User: A glutamate on one of the target's helices faces a cluster of arginine and histidine side chains from my starting nanobody. The target is a GIY-YIG nuclease from Pseudomonadota, possibly just one domain of it.

Target sequence: MKRQPTVYILASKGNGTLYTGVTSDLVKRVWQHREELAEGFTKKYSVKTLVWFEQHSTMETAITSEKLIKNWKRAWKIRLIKESNPEWRDLYQEIL

Starting nanobody: QVQLQESGGGLVQPGGSLRLSCAASGRTFGIFAMGWFRQAPGKGREFVASISALNGITDYTDSVKGRFTISRDNAKNTMYLQMNNLKPEDTATYYCARGRGLVATSSEEKYRHWGQGTQVTVSS

Folding the sequences together gives this model.
Amino acid sequence: MKRQPTVYILASKGNGTLYTGVTSDLVKRVWQHREELAEGFTKKYSVKTLVWFEQHSTMETAITSEKLIKNWKRAWKIRLIKESNPEWRDLYQEIL
Amino acid sequence: QVQLQESGGGLVQPGGSLRLSCAASGRTFGIFAMGWFRQAPGKGREFVASISALNGITDYTDSVKGRFTISRDNAKNTMYLQMNNLKPEDTATYYCARGRGLVATSSEEKYRHWGQGTQVTVSS
Repeated sequence: MKRQPTVYILASKGNGTLYTGVTSDLVKRVWQHREELAEGFTKKYSVKTLVWFEQHSTMETAITSEKLIKNWKRAWKIRLIKESNPEWRDLYQEIL
Repeated sequence: QVQLQESGGGLVQPGGSLRLSCAASGRTFGIFAMGWFRQAPGKGREFVASISALNGITDYTDSVKGRFTISRDNAKNTMYLQMNNLKPEDTATYYCARGRGLVATSSEEKYRHWGQGTQVTVSS
């Protein structure tokens, strides 16, 4: 996929622990999470499955979306994910 | 299941104004982008305006910039399209749509749920 500002959500499993992030290169960033090369929360709790993402035209809107989603109730994050990915599929192969 | 219902269409003279409303069901209205599209007879459906879940972020097709204003009231689960200085080429059926995500977009395929449409006719 083309490199664009992207907000994304990782999950440890279906309906599991969630992590929200933002990047200019989703393929590289998700690969880093899958290989546990990124230090911090996602490595510590094995949160590495890409379950949702949205591309933006600017990094500013992507960062704003990431901050908004981080402050949502869990039920809203799950609603967002399940709108497009009700089976909690790993989306990594779809972005390559 | 999400239901969308447009209202506020009608017949108006050139230069006139109309305000369209789109009422949406569901408590999670505020987490999705919303948009307006229009379709004239014999033509494809075209993008008019969109508003993101992020406050104040909007997008408009060039022909309506400065004349149309999209807004939303998340407490009322309603999106609006204020249409000023209407022209005969604005004549169409106007559809509201709810996106799959947060971001305002002109891409029709990014909208999952659609209303039934409301007719706007601009004629002398």

What surrounds that glutamate?

Expert: All structures and binding outcomes here come from computation, not measurement. Numbering runs sequentially along each chain, with no antibody scheme.

The glutamate is target Glu83, met by the binder's Arg98, Arg112 and His113 from CDR3 and Phe32 from CDR1. Binder Ile31 lies against target Trp72, Trp76 and Arg79, while binder Leu102 reaches target Trp52, Ile69, Trp72 and Leu80. Each step is compared with the parent, meaning the best design so far.

User: What is the expected outcome of F32Y with L102K?

Expert: Probably diminished binding. Binder Phe32 rests against target Leu80 and Glu83, and binder Leu102 sits among mostly nonpolar side chains. The variant has no reliable placement. Burying lysine's charge could be costly, but the tyrosine may contribute too.

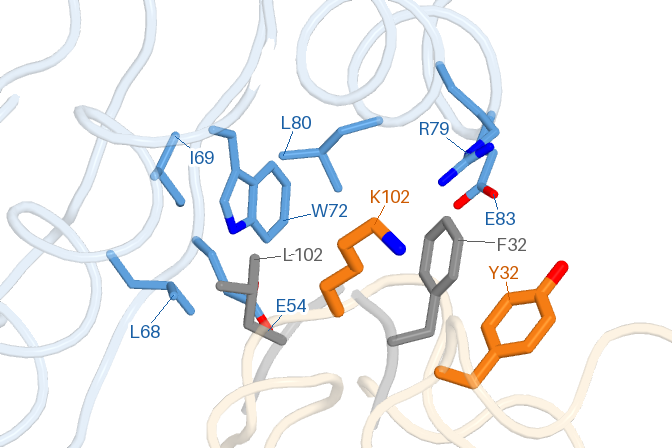
F32Y and L102K near target Ile69, Trp72, Leu80 and Glu83, with old side chains gray, new ones orange and target residues blue. Throughout, dashed lines are the polar contacts of just the one model drawn; the text follows the consensus of the predictions, so the two can differ.

User: Tell me plainly whether R100N with V103I helps or harms.

Expert: It is predicted to help, and this becomes the parent. In CDR3, Asn100 only grazes the target, as arginine did, and Ile103 keeps valine's contacts with target Glu54 and His56. Binder Leu54 and Leu102 gain target Ser65, while binder Arg112 loses its salt bridge to Glu83. Neither swap can be credited alone.

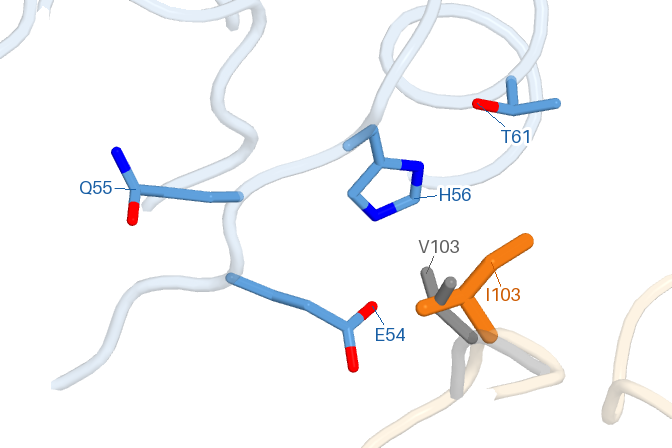
V103I beside target Glu54, Gln55 and His56.

User: Does binding get better or worse with L54A and G101L?

Expert: Much worse, most likely. Binder Leu54, in CDR2, touches target Thr64 and Ser65, and Gly101 just brushes target Glu54. The variant finds no dependable pose. Alanine may reach too little, or leucine may crowd a loop position that needs glycine's freedom.

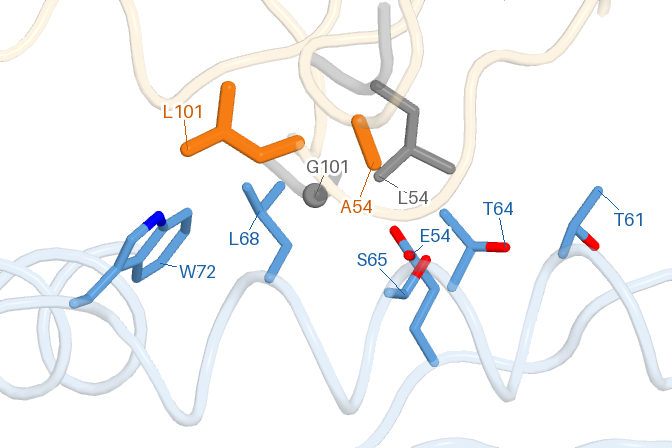
L54A and G101L laid onto the parent's pose, near target Glu54, Thr64 and Ser65.

User: Would I103L make the binder hold on more firmly?

Expert: Yes, more firmly in the prediction, so it is carried forward. Leu103 keeps the contact with target His56 and makes a backbone hydrogen bond to target Glu54. Leucine branches farther from the backbone than isoleucine, which may let the loop settle better against the target's strand.

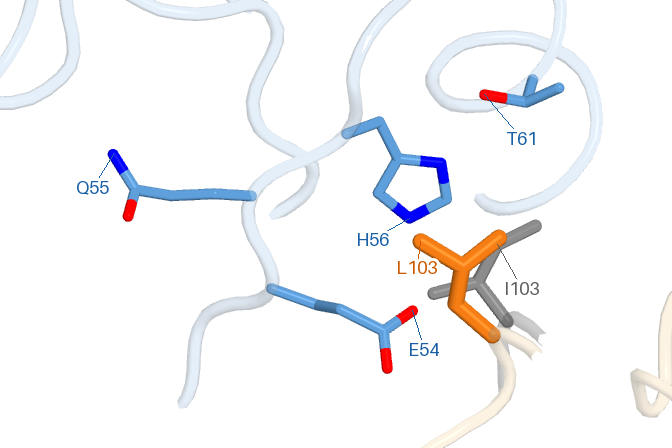
I103L beside target Glu54, Gln55 and His56.

User: Statement: G99M with G101S would impair recognition. True?

Expert: True, recognition is predicted to suffer. Both CDR3 glycines touch the target only lightly. Met99 finds no lasting partner and Ser101 merely skims target Glu54, although binder Asn100 gains contact with Glu83. The added side chains offer little and may restrict the loop's shape.

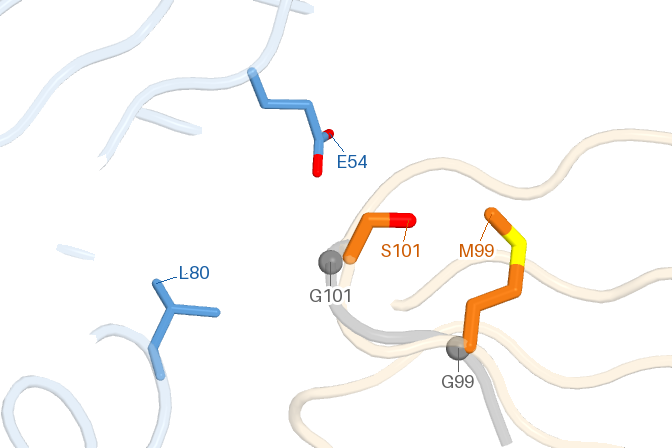
G99M and G101S near target Glu54 and Leu80.

User: What happens to binding if we go with L103H?

Expert: Predicted binding gets much weaker. The parent's leucine lies against target His56, with its backbone bonded to Glu54, whereas histidine leaves no trustworthy pose. A flat, polar ring seems a poor substitute for an aliphatic side chain here.

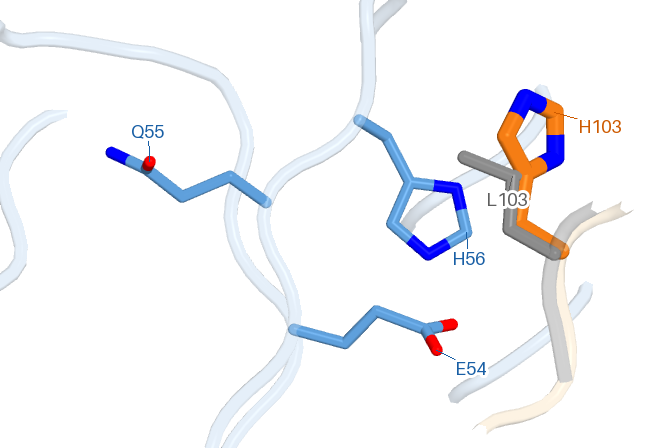
L103H beside target Glu54, Gln55 and His56.

User: What outcome is expected for I31Y?

Expert: Probably greatly diminished binding. Binder Ile31 nestles among target Trp72, Trp76, Arg79 and Leu80, and with tyrosine the binder cannot be placed reliably. Aromatic neighbours might seem to invite another ring, but the space is probably too tight.

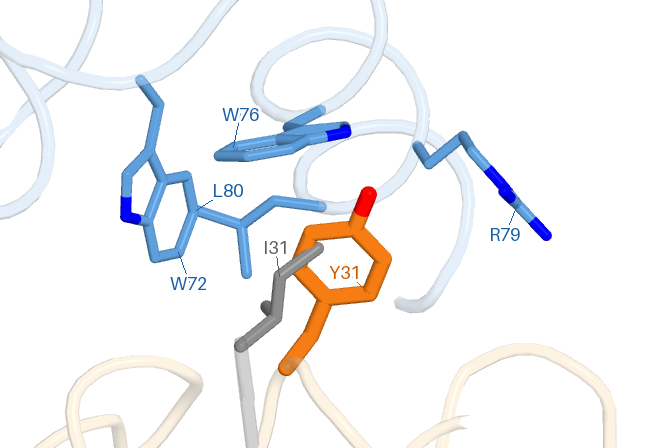
I31Y among target Trp72, Trp76, Arg79 and Leu80.

User: Does L54T with R98H help or harm?

Expert: It harms predicted binding badly. Thr54 touches target Leu68 in place of Thr64 and Ser65. His98 hardly reaches target Glu83, where arginine made a salt bridge. Binder Arg112 gains contact with Glu83, and Leu102 loses Ser65. Histidine is shorter and mostly uncharged, so the lost bridge is a plausible cause, though not an isolated one.

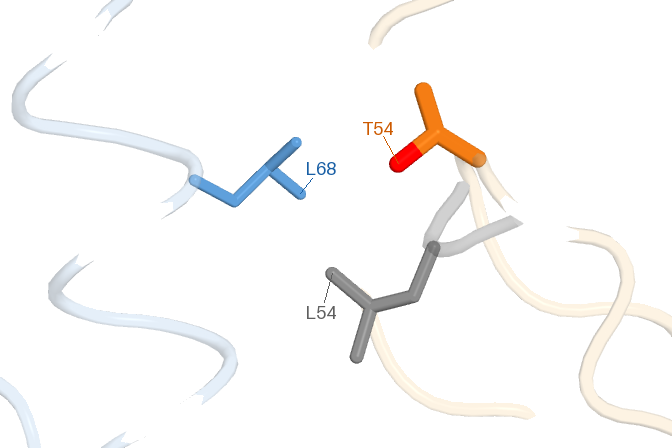
L54T near target Leu68, with the old binder laid onto the new pose.

User: Is binding worse or better with I31V and N100I?

Expert: Better, most likely, and both swaps join the parent. Val31 keeps target Trp72, Trp76 and Leu80 while giving up Arg79. Ile100 settles against target Glu83, which asparagine only brushed. The gain could come from an easier fit at 31, closer packing at 100, or both.

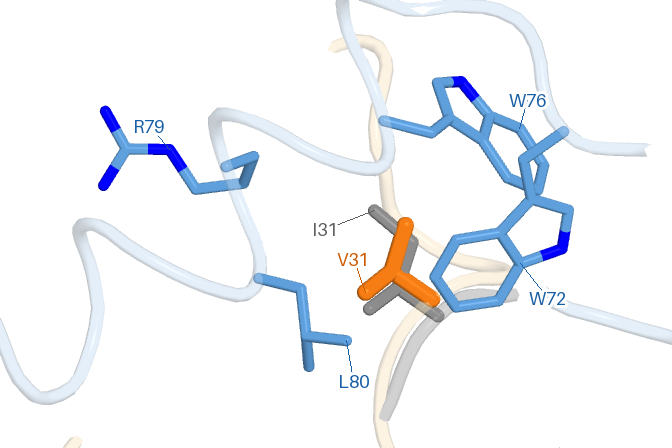
I31V among target Trp72, Trp76, Arg79 and Leu80.

User: With R27I and L102H, would the hold be firmer?

Expert: No, the predicted hold is far weaker. In the parent, CDR1's Arg27 makes a backbone hydrogen bond to target Trp76, and Leu102 occupies its largely nonpolar pocket. No convincing pose remains. Isoleucine could in principle keep a backbone bond, so I suspect histidine's rigid ring, but the swaps are not separated.

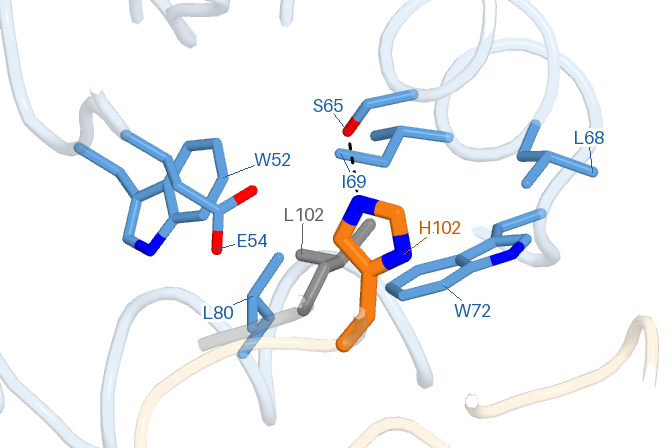
L102H among target Trp52, Glu54, Ile69, Trp72 and Leu80.

User: Statement: V31L with L103I would impair recognition. True?

Expert: True, and severely in the prediction. Leu31 keeps target Trp72 and Trp76 but loses Leu80. Ile103 retains leucine's contacts, yet neighbouring Leu102 loses target Trp52, Ser65 and Leu80. Small changes in branching may be unseating CDR3, and the swap at 103 reverses an earlier predicted gain.

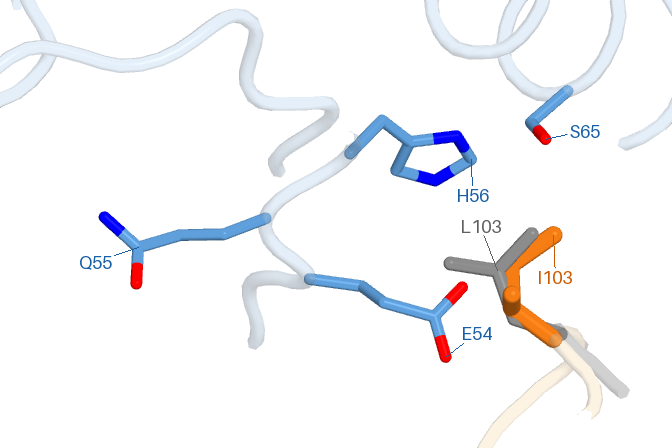
L103I beside target Glu54, His56 and Ser65.

User: What happens if we go with T28W and G30E?

Expert: Binding is expected to weaken. In CDR1, Trp28 adds target Ala75 and Trp76 to threonine's contact with Arg79, and Glu30 leans on Trp76, which glycine only grazed. Binder Leu102 loses target Ser65. The extra local contact brings no benefit, and the contacts don't clearly say why.

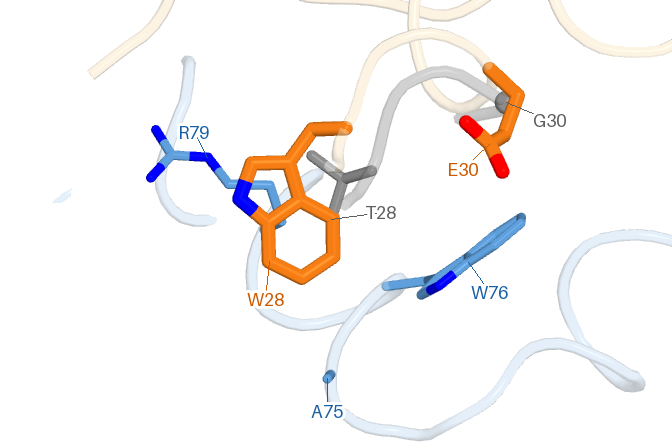
T28W and G30E near target Ala75, Trp76 and Arg79.

User: What is the expected outcome of L54V?

Expert: Probably unchanged binding, so the parent stays. Binder Val54 keeps target Ser65 and adds Thr64. Binder Leu102 trades Ser65 for packing against target Glu54, and Leu103 loses its backbone hydrogen bond. This CDR2 position seems to tolerate a smaller nonpolar side chain.

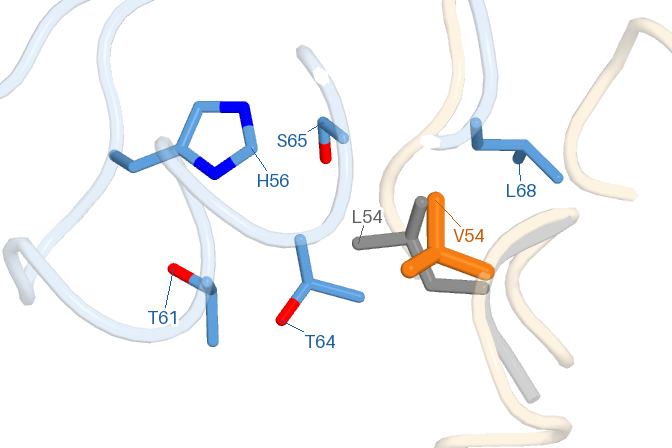
L54V near target Thr64, Ser65 and Leu68.

User: Plainly, does L103R help or harm?

Expert: It harms greatly, by prediction. Arg103 abandons target Glu54 and His56 and forms a salt bridge with Glu83, with the binder in a different pose. That new charge pair apparently cannot make up for losing the original arrangement.

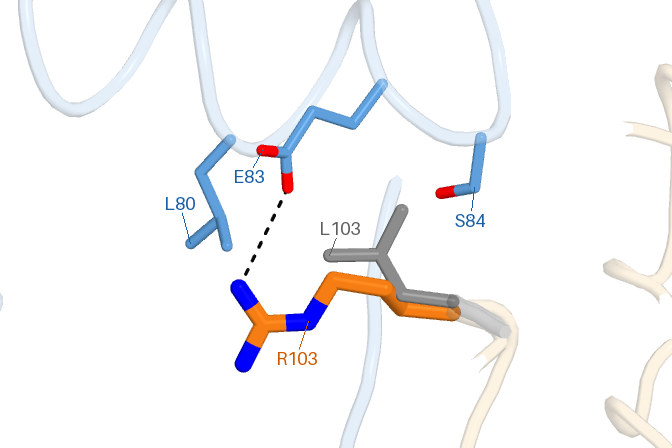
L103R near target Leu80, Glu83 and Ser84, with the old binder laid onto the new pose.

User: Better or worse with L54N and L103S?

Expert: Worse, most likely. The binder again docks differently. Asn54 leaves target Ser65 to hydrogen-bond with Arg89, and Ser103 leaves target Glu54 and His56 to bond with Trp52. Replacing both leucines with small polar residues may remove the packing that holds the parent's orientation.

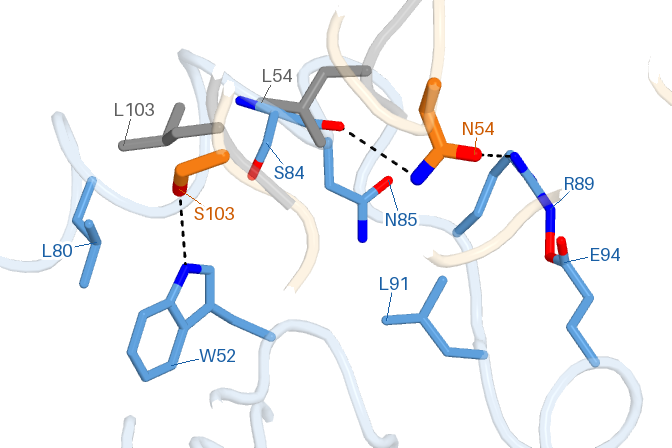
L54N and L103S near target Trp52 and Arg89, with the old binder laid onto the new pose.

User: Would R27T with I100Y hold the target more firmly?

Expert: No, far less firmly in the prediction. The pose shifts, with Thr27 hydrogen-bonding to target Glu83 where Arg27's backbone bonded to Trp76. Tyr100 only skims target Glu54, giving up isoleucine's contact with Glu83. Binder Leu54 moves onto target Trp72 and Trp76, and Leu102 loses Trp52. Either swap could drive the slide.

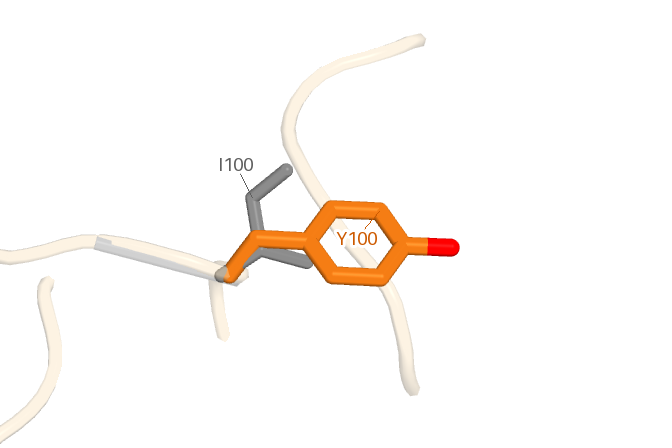
I100Y with the old binder laid onto the new pose, and no target residue close enough to be drawn.

User: Statement: L102T would impair recognition. True?

Expert: Not true; predicted recognition improves, making this the parent. Thr102 gives up target Trp52, Ser65, Ile69 and Trp72, but keeps Leu80 and the backbone bond to target Glu54, and adds a side-chain hydrogen bond to that glutamate. Binder Leu103 loses its backbone bond, while binder Leu54 gains target Ile69 and Trp72. Threonine seems to supply a well-placed hydroxyl while leaving room for CDR2 to cover the nonpolar surface.

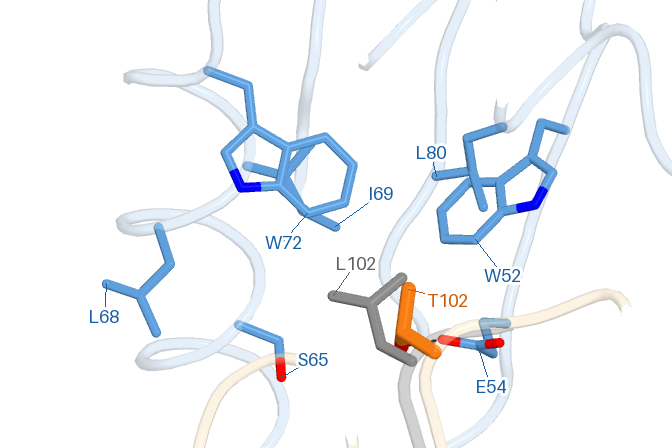
L102T among target Glu54, Ile69, Trp72 and Leu80.

User: What happens with G30S and L103I?

Expert: Predicted binding gets much weaker. Ser30 only brushes target Trp76, Ile103 keeps target Glu54 and His56, and binder Arg27 loses its backbone bond to Trp76. Replacing glycine may distort CDR1, and isoleucine has already trailed leucine at 103, but these modest contact changes don't fully explain so large a drop.

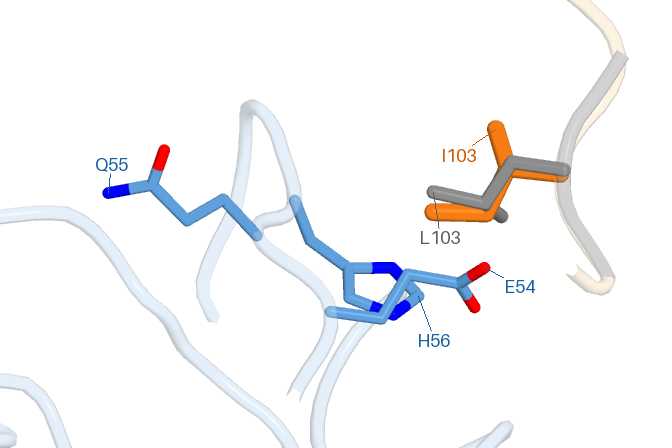
L103I beside target Glu54, Gln55 and His56.

User: Which design comes out best overall?

Expert: The parent carrying I31V, R100I, L102T and V103L relative to the start. It is predicted to bind far better than the starting nanobody, with a confidently modelled interface.

Its sequence: QVQLQESGGGLVQPGGSLRLSCAASGRTFGVFAMGWFRQAPGKGREFVASISALNGITDYTDSVKGRFTISRDNAKNTMYLQMNNLKPEDTATYYCARGIGTLATSSEEKYRHWGQGTQVTVSS

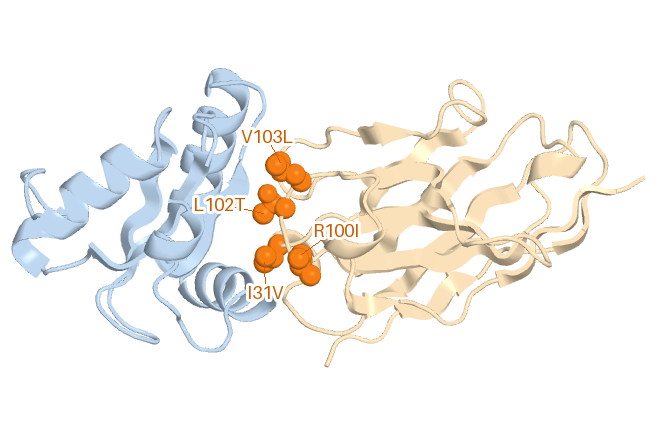
The final complex, with the target pale blue, the binder pale orange and side chains that differ from the start as orange spheres.

User: What does this target want from a binder?

Expert: The predictions favor compact, mostly aliphatic side chains supported by well-placed polar contacts. In CDR1, that means a small branched residue such as Val31 against target Trp72, Trp76 and Leu80, with Phe32 alongside. In CDR2, Leu54 covers target Ser65, Leu68, Ile69 and Trp72, and valine looked comparable in an earlier parent.

In CDR3, they favor Thr102 hydrogen-bonding to target Glu54, and leucine at 103 against Glu54 and His56. Target Glu83 is best met by the binder's Arg98 and Arg112 as salt-bridge partners, with His113 and Ile100 beside them.

The clearest things to avoid are tyrosine at binder position 31 and histidine, arginine or isoleucine at 103. Paired swaps also argue, less firmly, against lysine or histidine at 102, polar residues at 54, and replacing Arg27, Arg98 or the glycines at 30, 99 and 101.